User: How does this 70-residue minibinder sit on its target, an archaeal MarR family transcriptional regulator?

Starting design: SREELREARRELRELRQEANQEIERLRESGEYTEENIQRVKERNIDKFAELKEKVRELKERVREEEAAAQ

Target: MVELIREEFEILWNIEEGNGIPEGLFALLDYSLEDIKNTFVLLHKHGLIELETSGEFWSAKTTEKAKELYSQYDQWIP

This is the structural model for those sequences.
């Protein structure tokens, strides 16, 4: 079972809600772009997002595995 | 209060989408610079934080109202 800290879950949830671009999250959250990108890589390694990096810009979507996780973190879902 | 919570959540989702679209427009226009991305952040980060707090407060209020009704 994957365990996330609040910041990691917050990023995952924003991807779930349709903001799967690191710079888009940077524009909304008080995290550095570097930290957001590192979190994208971490979430991808856990199988929680599909991460596309082949073009100039990154894009992500959540996976079915991520959806199994949301009930554990309901207190952090706005 | 549940309707207020639904509306606040919709506003939050809309702001996420708008910020993402602003970034996409910078990519398309060739104006994708650190300075322009920071300007998008300056326009949106306080509103997003405000909406998150509003949602948190409404969740608590709804919880209280539903507990009182039992």
């Amino acid at each position: 079972m994957v365990e996330l800290i609040r910041e990691e879950f917050e990023i995952l949830w924003n991807i779930e809600e349709g903001n799967g671009i690191p710079e888009g999250l940077f524009a909304l959250l008080d995290y550095s772009l570097e930290d957001i990108k590192n979190t994208f890589v971490l979430l991808h390694k856990h199988g929680l997002i599909e991460l596309e990096t082949s073009g100039e810009f990154w894009s992500a979507k959540t996976t079915e595995k991520a959806k199994e996780l949301y009930s554990q973190y309901d207190q952090w879902i706005p | 209060s549940r309707e207020e919570l639904r509306e606040a959540r919709r506003e939050l989702r809309e702001l996420r989408q708008e910020a993402n679209q602003e970034i996409e427009r910078l990519r398309e226009s060739g104006e994708y610079t650190e300075e322009n991305i920071q300007r998008v952040k300056e326009r949106n980060i306080d509103k997003f934080a405000e909406l998150k707090e509003k949602v948190r407060e409404l969740k608590e209020r709804v919880r209280e109202e539903e507990a009182a009704a039992q």

Advisor: Its two helices lie across the target's helix around A27 and L28. Binder A19, I45 and F48 surround target L28, binder K41 hydrogen-bonds to the backbone nearby, and binder V55 and K59 reach target P78 and I77, respectively. All structures and effects here are computed, not measured.

User: As a first step, how would R13V+A19R change the binder's engagement with the target?

Advisor: It greatly weakens predicted engagement. No reliable placement emerges, so contacts cannot explain the result. Arginine may be too bulky where binder A19 meets target L28, but neither replacement is isolated.

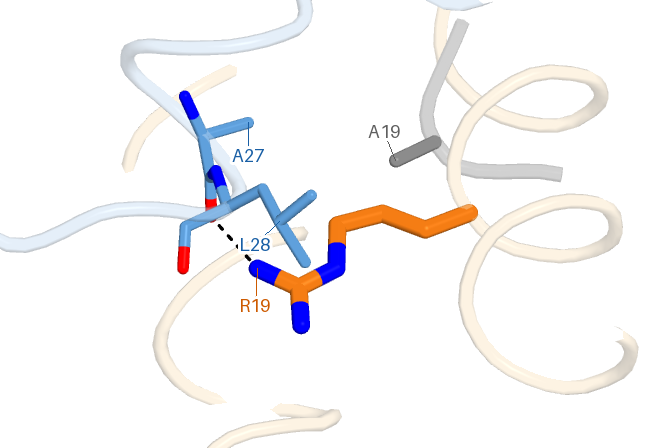
A19R beside target A27 and L28, with the old side chain gray, the new one orange and target residues blue. Here and below, any dashes link polar atoms that lie close in one sampled model; a bond that most other predictions lack is treated as absent in the text.

User: Would you expect N20G to destabilise the complex?

Advisor: No, it is predicted to stabilise it, and becomes the best design so far. Both asparagine and glycine only graze target N19, I21 and G24. Removing the side chain may let the helix settle closer: binder R16 gains a backbone hydrogen bond to target N19 and packing against N14 and G18, though it loses its salt bridge to E17.

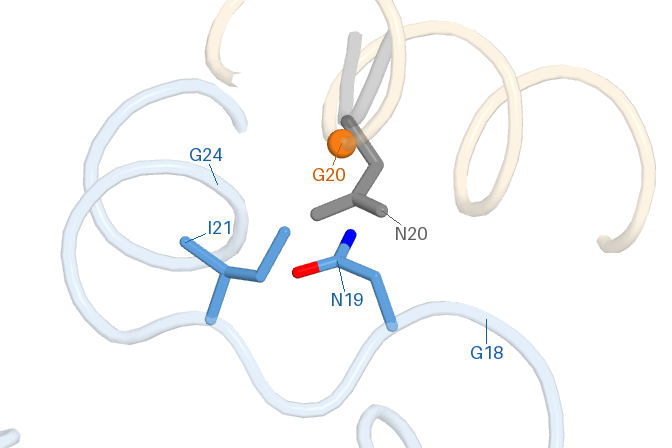
N20G beside target G18, N19, I21 and G24.

User: By your best estimate, does R13L strengthen, weaken or preserve binding?

Advisor: Weakens it, by this prediction. Binder R13 forms a salt bridge with target E17, which leucine hardly reaches, so the charge pairing probably matters.

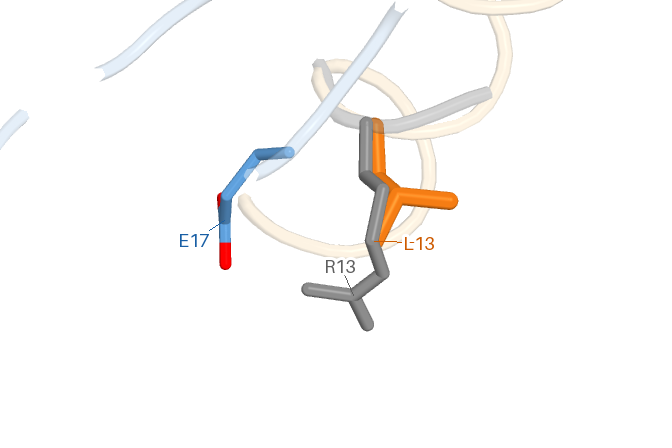
R13L beside target E17.

User: How should I23F+F48H rank against the best design so far?

Advisor: Far below it in predicted binding. Binder I23 touches target E23, while phenylalanine also reaches I21, G24 and A27. Binder H48 gains a hydrogen bond to target L28's backbone but loses F48's packing on L29. A polar ring may suit those leucines poorly, though either replacement could be responsible.

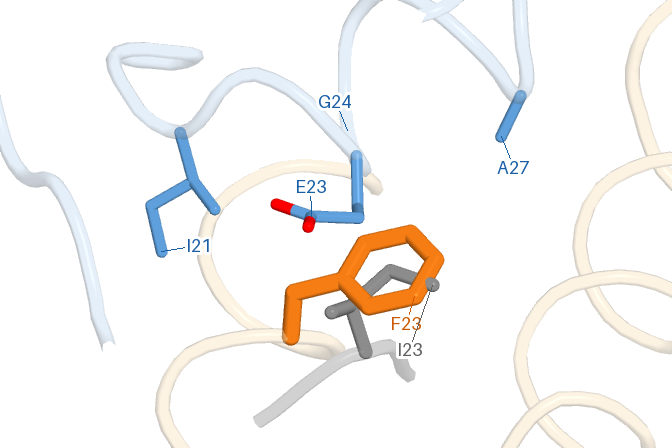
I23F beside target I21, E23, G24 and A27.

User: How would I23F+K41R change engagement?

Advisor: It weakens modelled engagement. Binder R41 keeps lysine's contacts and adds a salt bridge to target D30. Binder F23 spreads onto target G24 and A27 while binder V40 loses A27, which suggests crowding.

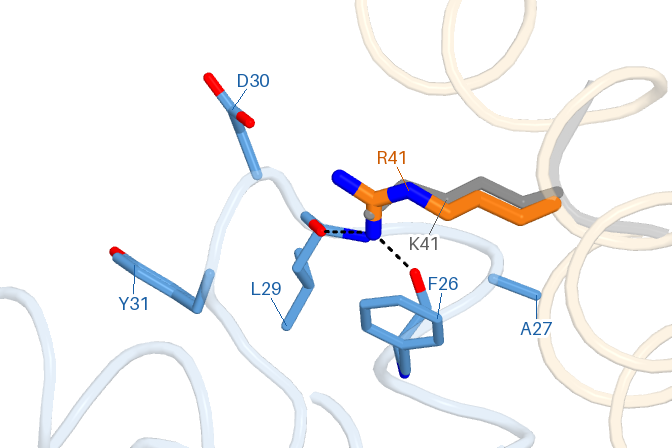
K41R beside target F26, A27, L29 and D30.

User: Would R27H+Y32T destabilise the complex?

Advisor: No, predicted stability stays about the same, and the pair is not kept. Target E23 loses a salt bridge from binder R27 and a hydrogen bond from binder Y32. Threonine only brushes target F57, but histidine rests against both E23 and F57, perhaps compensating.

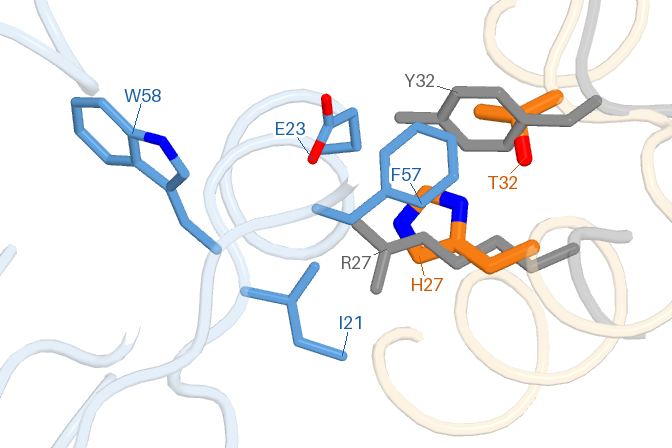
R27H+Y32T beside target I21, E23, F57 and W58.

User: Do you estimate that L15F+F48M strengthens, weakens or preserves binding?

Advisor: Weakens it greatly, as modelled. Binder F15 meets target L28 more fully than leucine does, but binder M48 loses the contact with target L29, and binder I45 leaves target L28. Disturbing this hydrophobic cluster is a plausible cause.

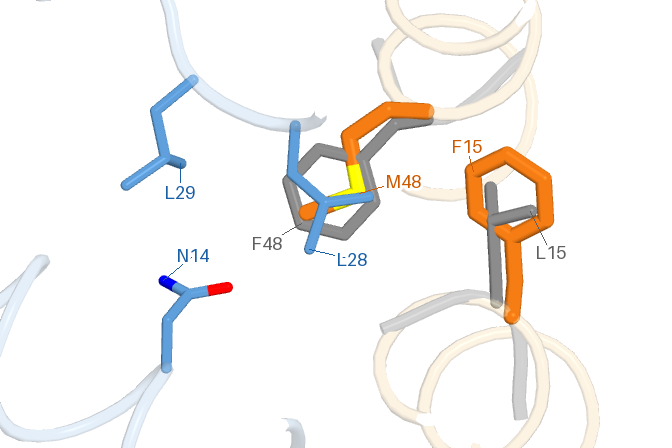
L15F+F48M beside target N14, L28 and L29.

User: Where does K41R alone rank?

Advisor: About level with the best design so far in predicted binding, so lysine stays. Arginine retains the hydrogen bonds to the backbone of target F26 and L29, and its added salt bridge to D30 brings no evident gain.

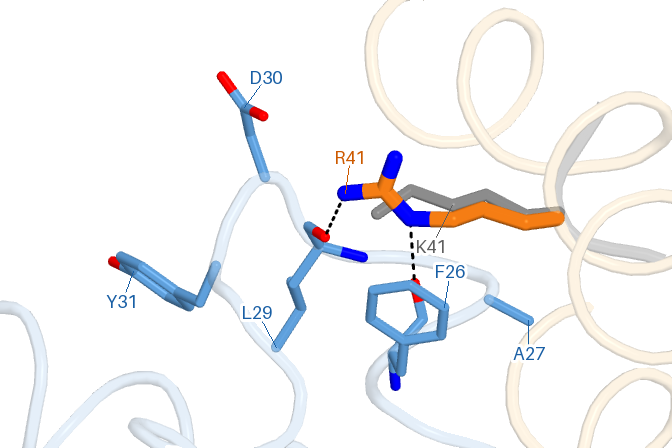
K41R beside target F26, A27, L29 and D30.

User: What would R9Q+K59F do to engagement?

Advisor: It is predicted to weaken it. Binder R9 and K59 hydrogen-bond to the backbone of target P78 and I77, respectively, and neither replacement holds a lasting contact. Long, positive side chains seem suited to this end of the target chain.

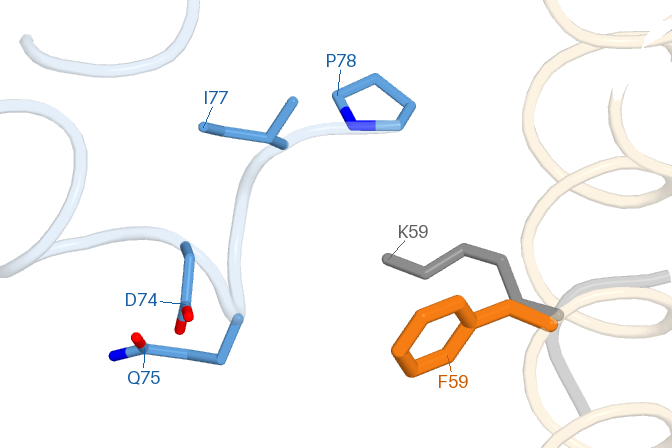
K59F beside target D74, Q75, I77 and P78.

User: Would you expect Y32F to destabilise the complex?

Advisor: No, computed stability is about unchanged, and tyrosine stays. Phenylalanine loses the hydrogen bond to target E23 but still lies against E23 and F57, so the hydroxyl appears dispensable.

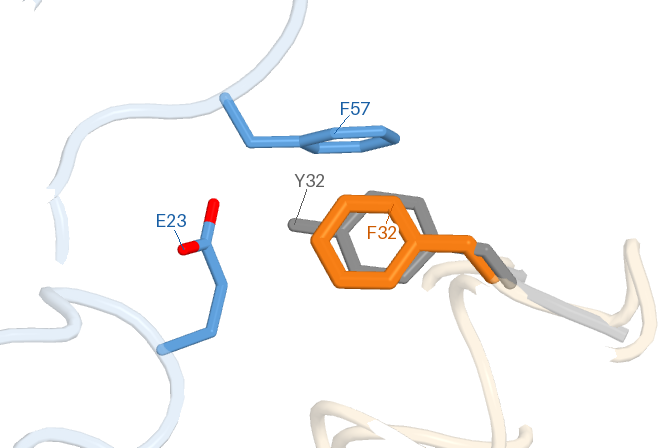
Y32F beside target E23 and F57.

User: What is your estimate for F48Y+K59T: stronger, weaker or similar binding?

Advisor: Weaker, by this prediction. Binder Y48 keeps the leucine contacts and adds hydrogen bonds to target E10 and N14. However, binder R16 loses its own bond to N14, and binder T59 loses lysine's hold on target I77. Those losses may outweigh the new bonds.

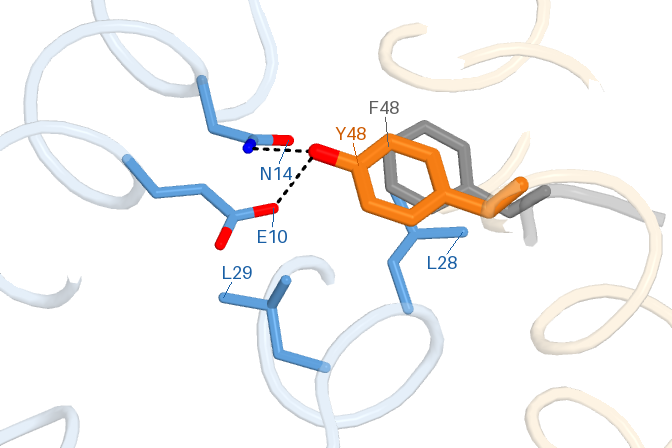
F48Y beside target E10, N14, L28 and L29.

User: How should I23F alone be ranked?

Advisor: Below the best design so far in predicted binding. The ring again adds contacts with target G24 and A27 while binder V40 loses A27. This step isolates the replacement, and suggests that an aromatic ring is too bulky against this helix.

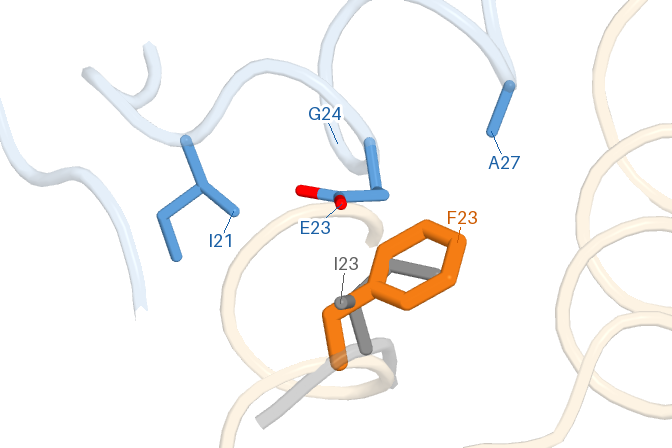
I23F beside target I21, E23, G24 and A27.

User: How would K41R+V55A change engagement?

Advisor: It strengthens predicted engagement, and both replacements join N20G in the best design so far. Binder R41 adds its salt bridge to target D30, and binder A55, like valine, touches target P78. Binder K59 gains a salt bridge and a hydrogen bond to target D74. Since K41R alone is neutral, V55A appears to matter, by itself or with arginine, perhaps by letting the helix approach more closely.

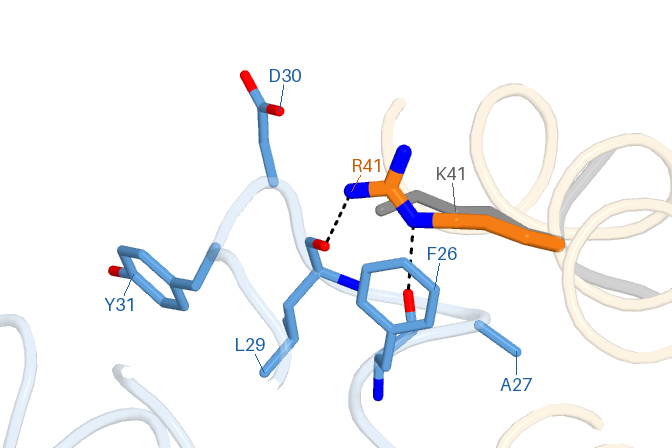
K41R beside target F26, A27, L29 and D30.

User: Would I23F+E64A destabilise that complex?

Advisor: Yes, the prediction is a less stable complex. Binder position 64 has no persistent target contact before or after, while binder F23 again extends to target G24 and A27. Given its effect alone, I23F is the likelier cause.

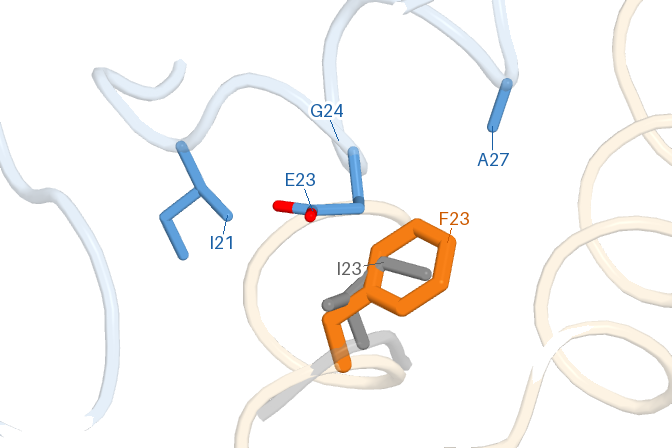
I23F beside target I21, E23, G24 and A27.

User: Would you estimate that Q17H+R41Q strengthens, weakens or preserves binding?

Advisor: Weakens it, as computed. Binder H17 keeps glutamine's contact with target G18 and adds a hydrogen bond to its backbone. Binder Q41 retains arginine's backbone bonds but loses the salt bridge to target D30. The missing charge may matter, though the replacements are not separated.

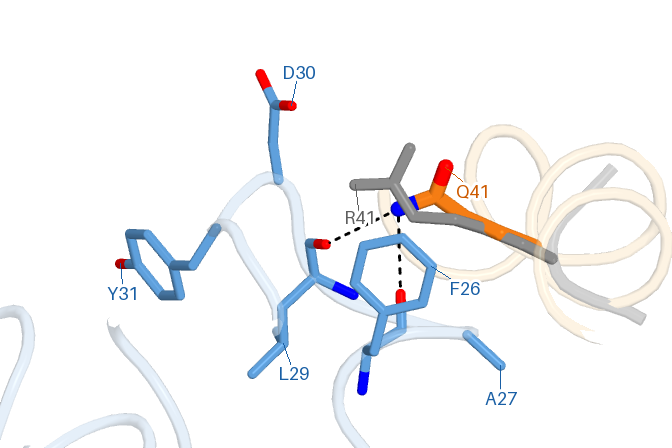
R41Q beside target F26, A27, L29 and D30.

User: How should R13E+R41L rank against the best design so far?

Advisor: Far below it in predicted binding, with no dependable bound arrangement to inspect. Glutamate may repel target E17, the partner of binder R13, and leucine cannot supply binder R41's hydrogen bonds or its salt bridge to target D30.

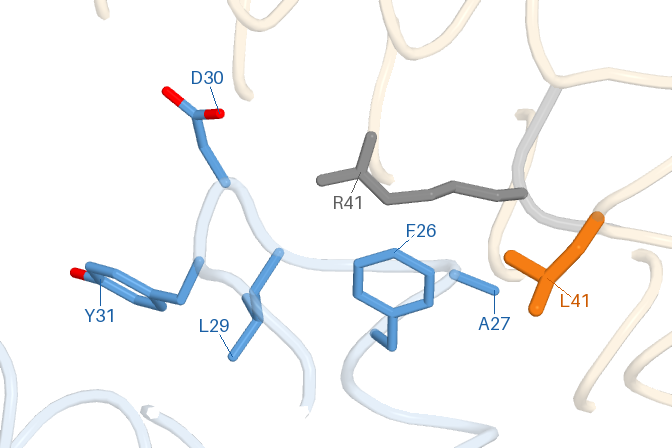
R41L beside target F26, A27, L29 and D30.

User: Which design is best overall?

Advisor: N20G+K41R+V55A, which has a confidently modelled interface and ranks far above the start in predicted binding.

Its sequence: SREELREARRELRELRQEAGQEIERLRESGEYTEENIQRVRERNIDKFAELKEKARELKERVREEEAAAQ

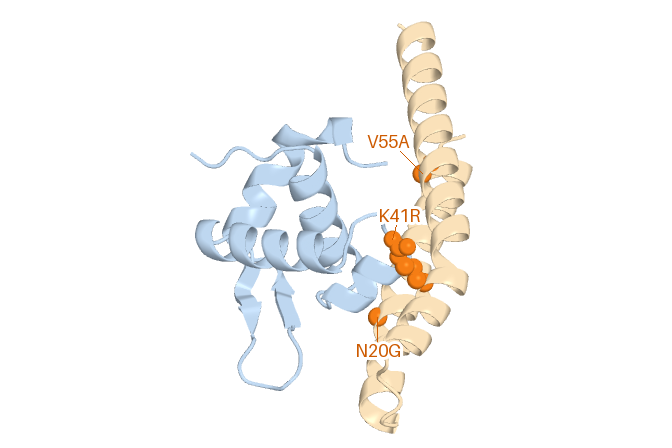
The final complex, with the target pale blue, the binder pale orange and the changed side chains as orange spheres.

User: What does this target want from a binder?

Advisor: The predictions favor a hydrophobic centre, with binder A19, I45 and F48 around target L28, and F48 also covering L29. Around it they favor long, positive side chains: binder R13 at target E17, R16 at target N14, arginine or lysine at binder position 41 for the backbone of target F26 and L29, and binder R9 and K59 at the target's chain end. They also favor small residues at binder positions 20 and 55, namely glycine and, alongside R41, alanine. Binder positions 27 and 32 appear tolerant.

The clearest things to avoid are phenylalanine at binder position 23 and losing arginine at 13. Paired replacements also caution against bulk at 19, replacing F48, and removing the positive charge at 41 or 59. Added contacts alone do not ensure better predicted binding, especially when neighbouring residues lose theirs.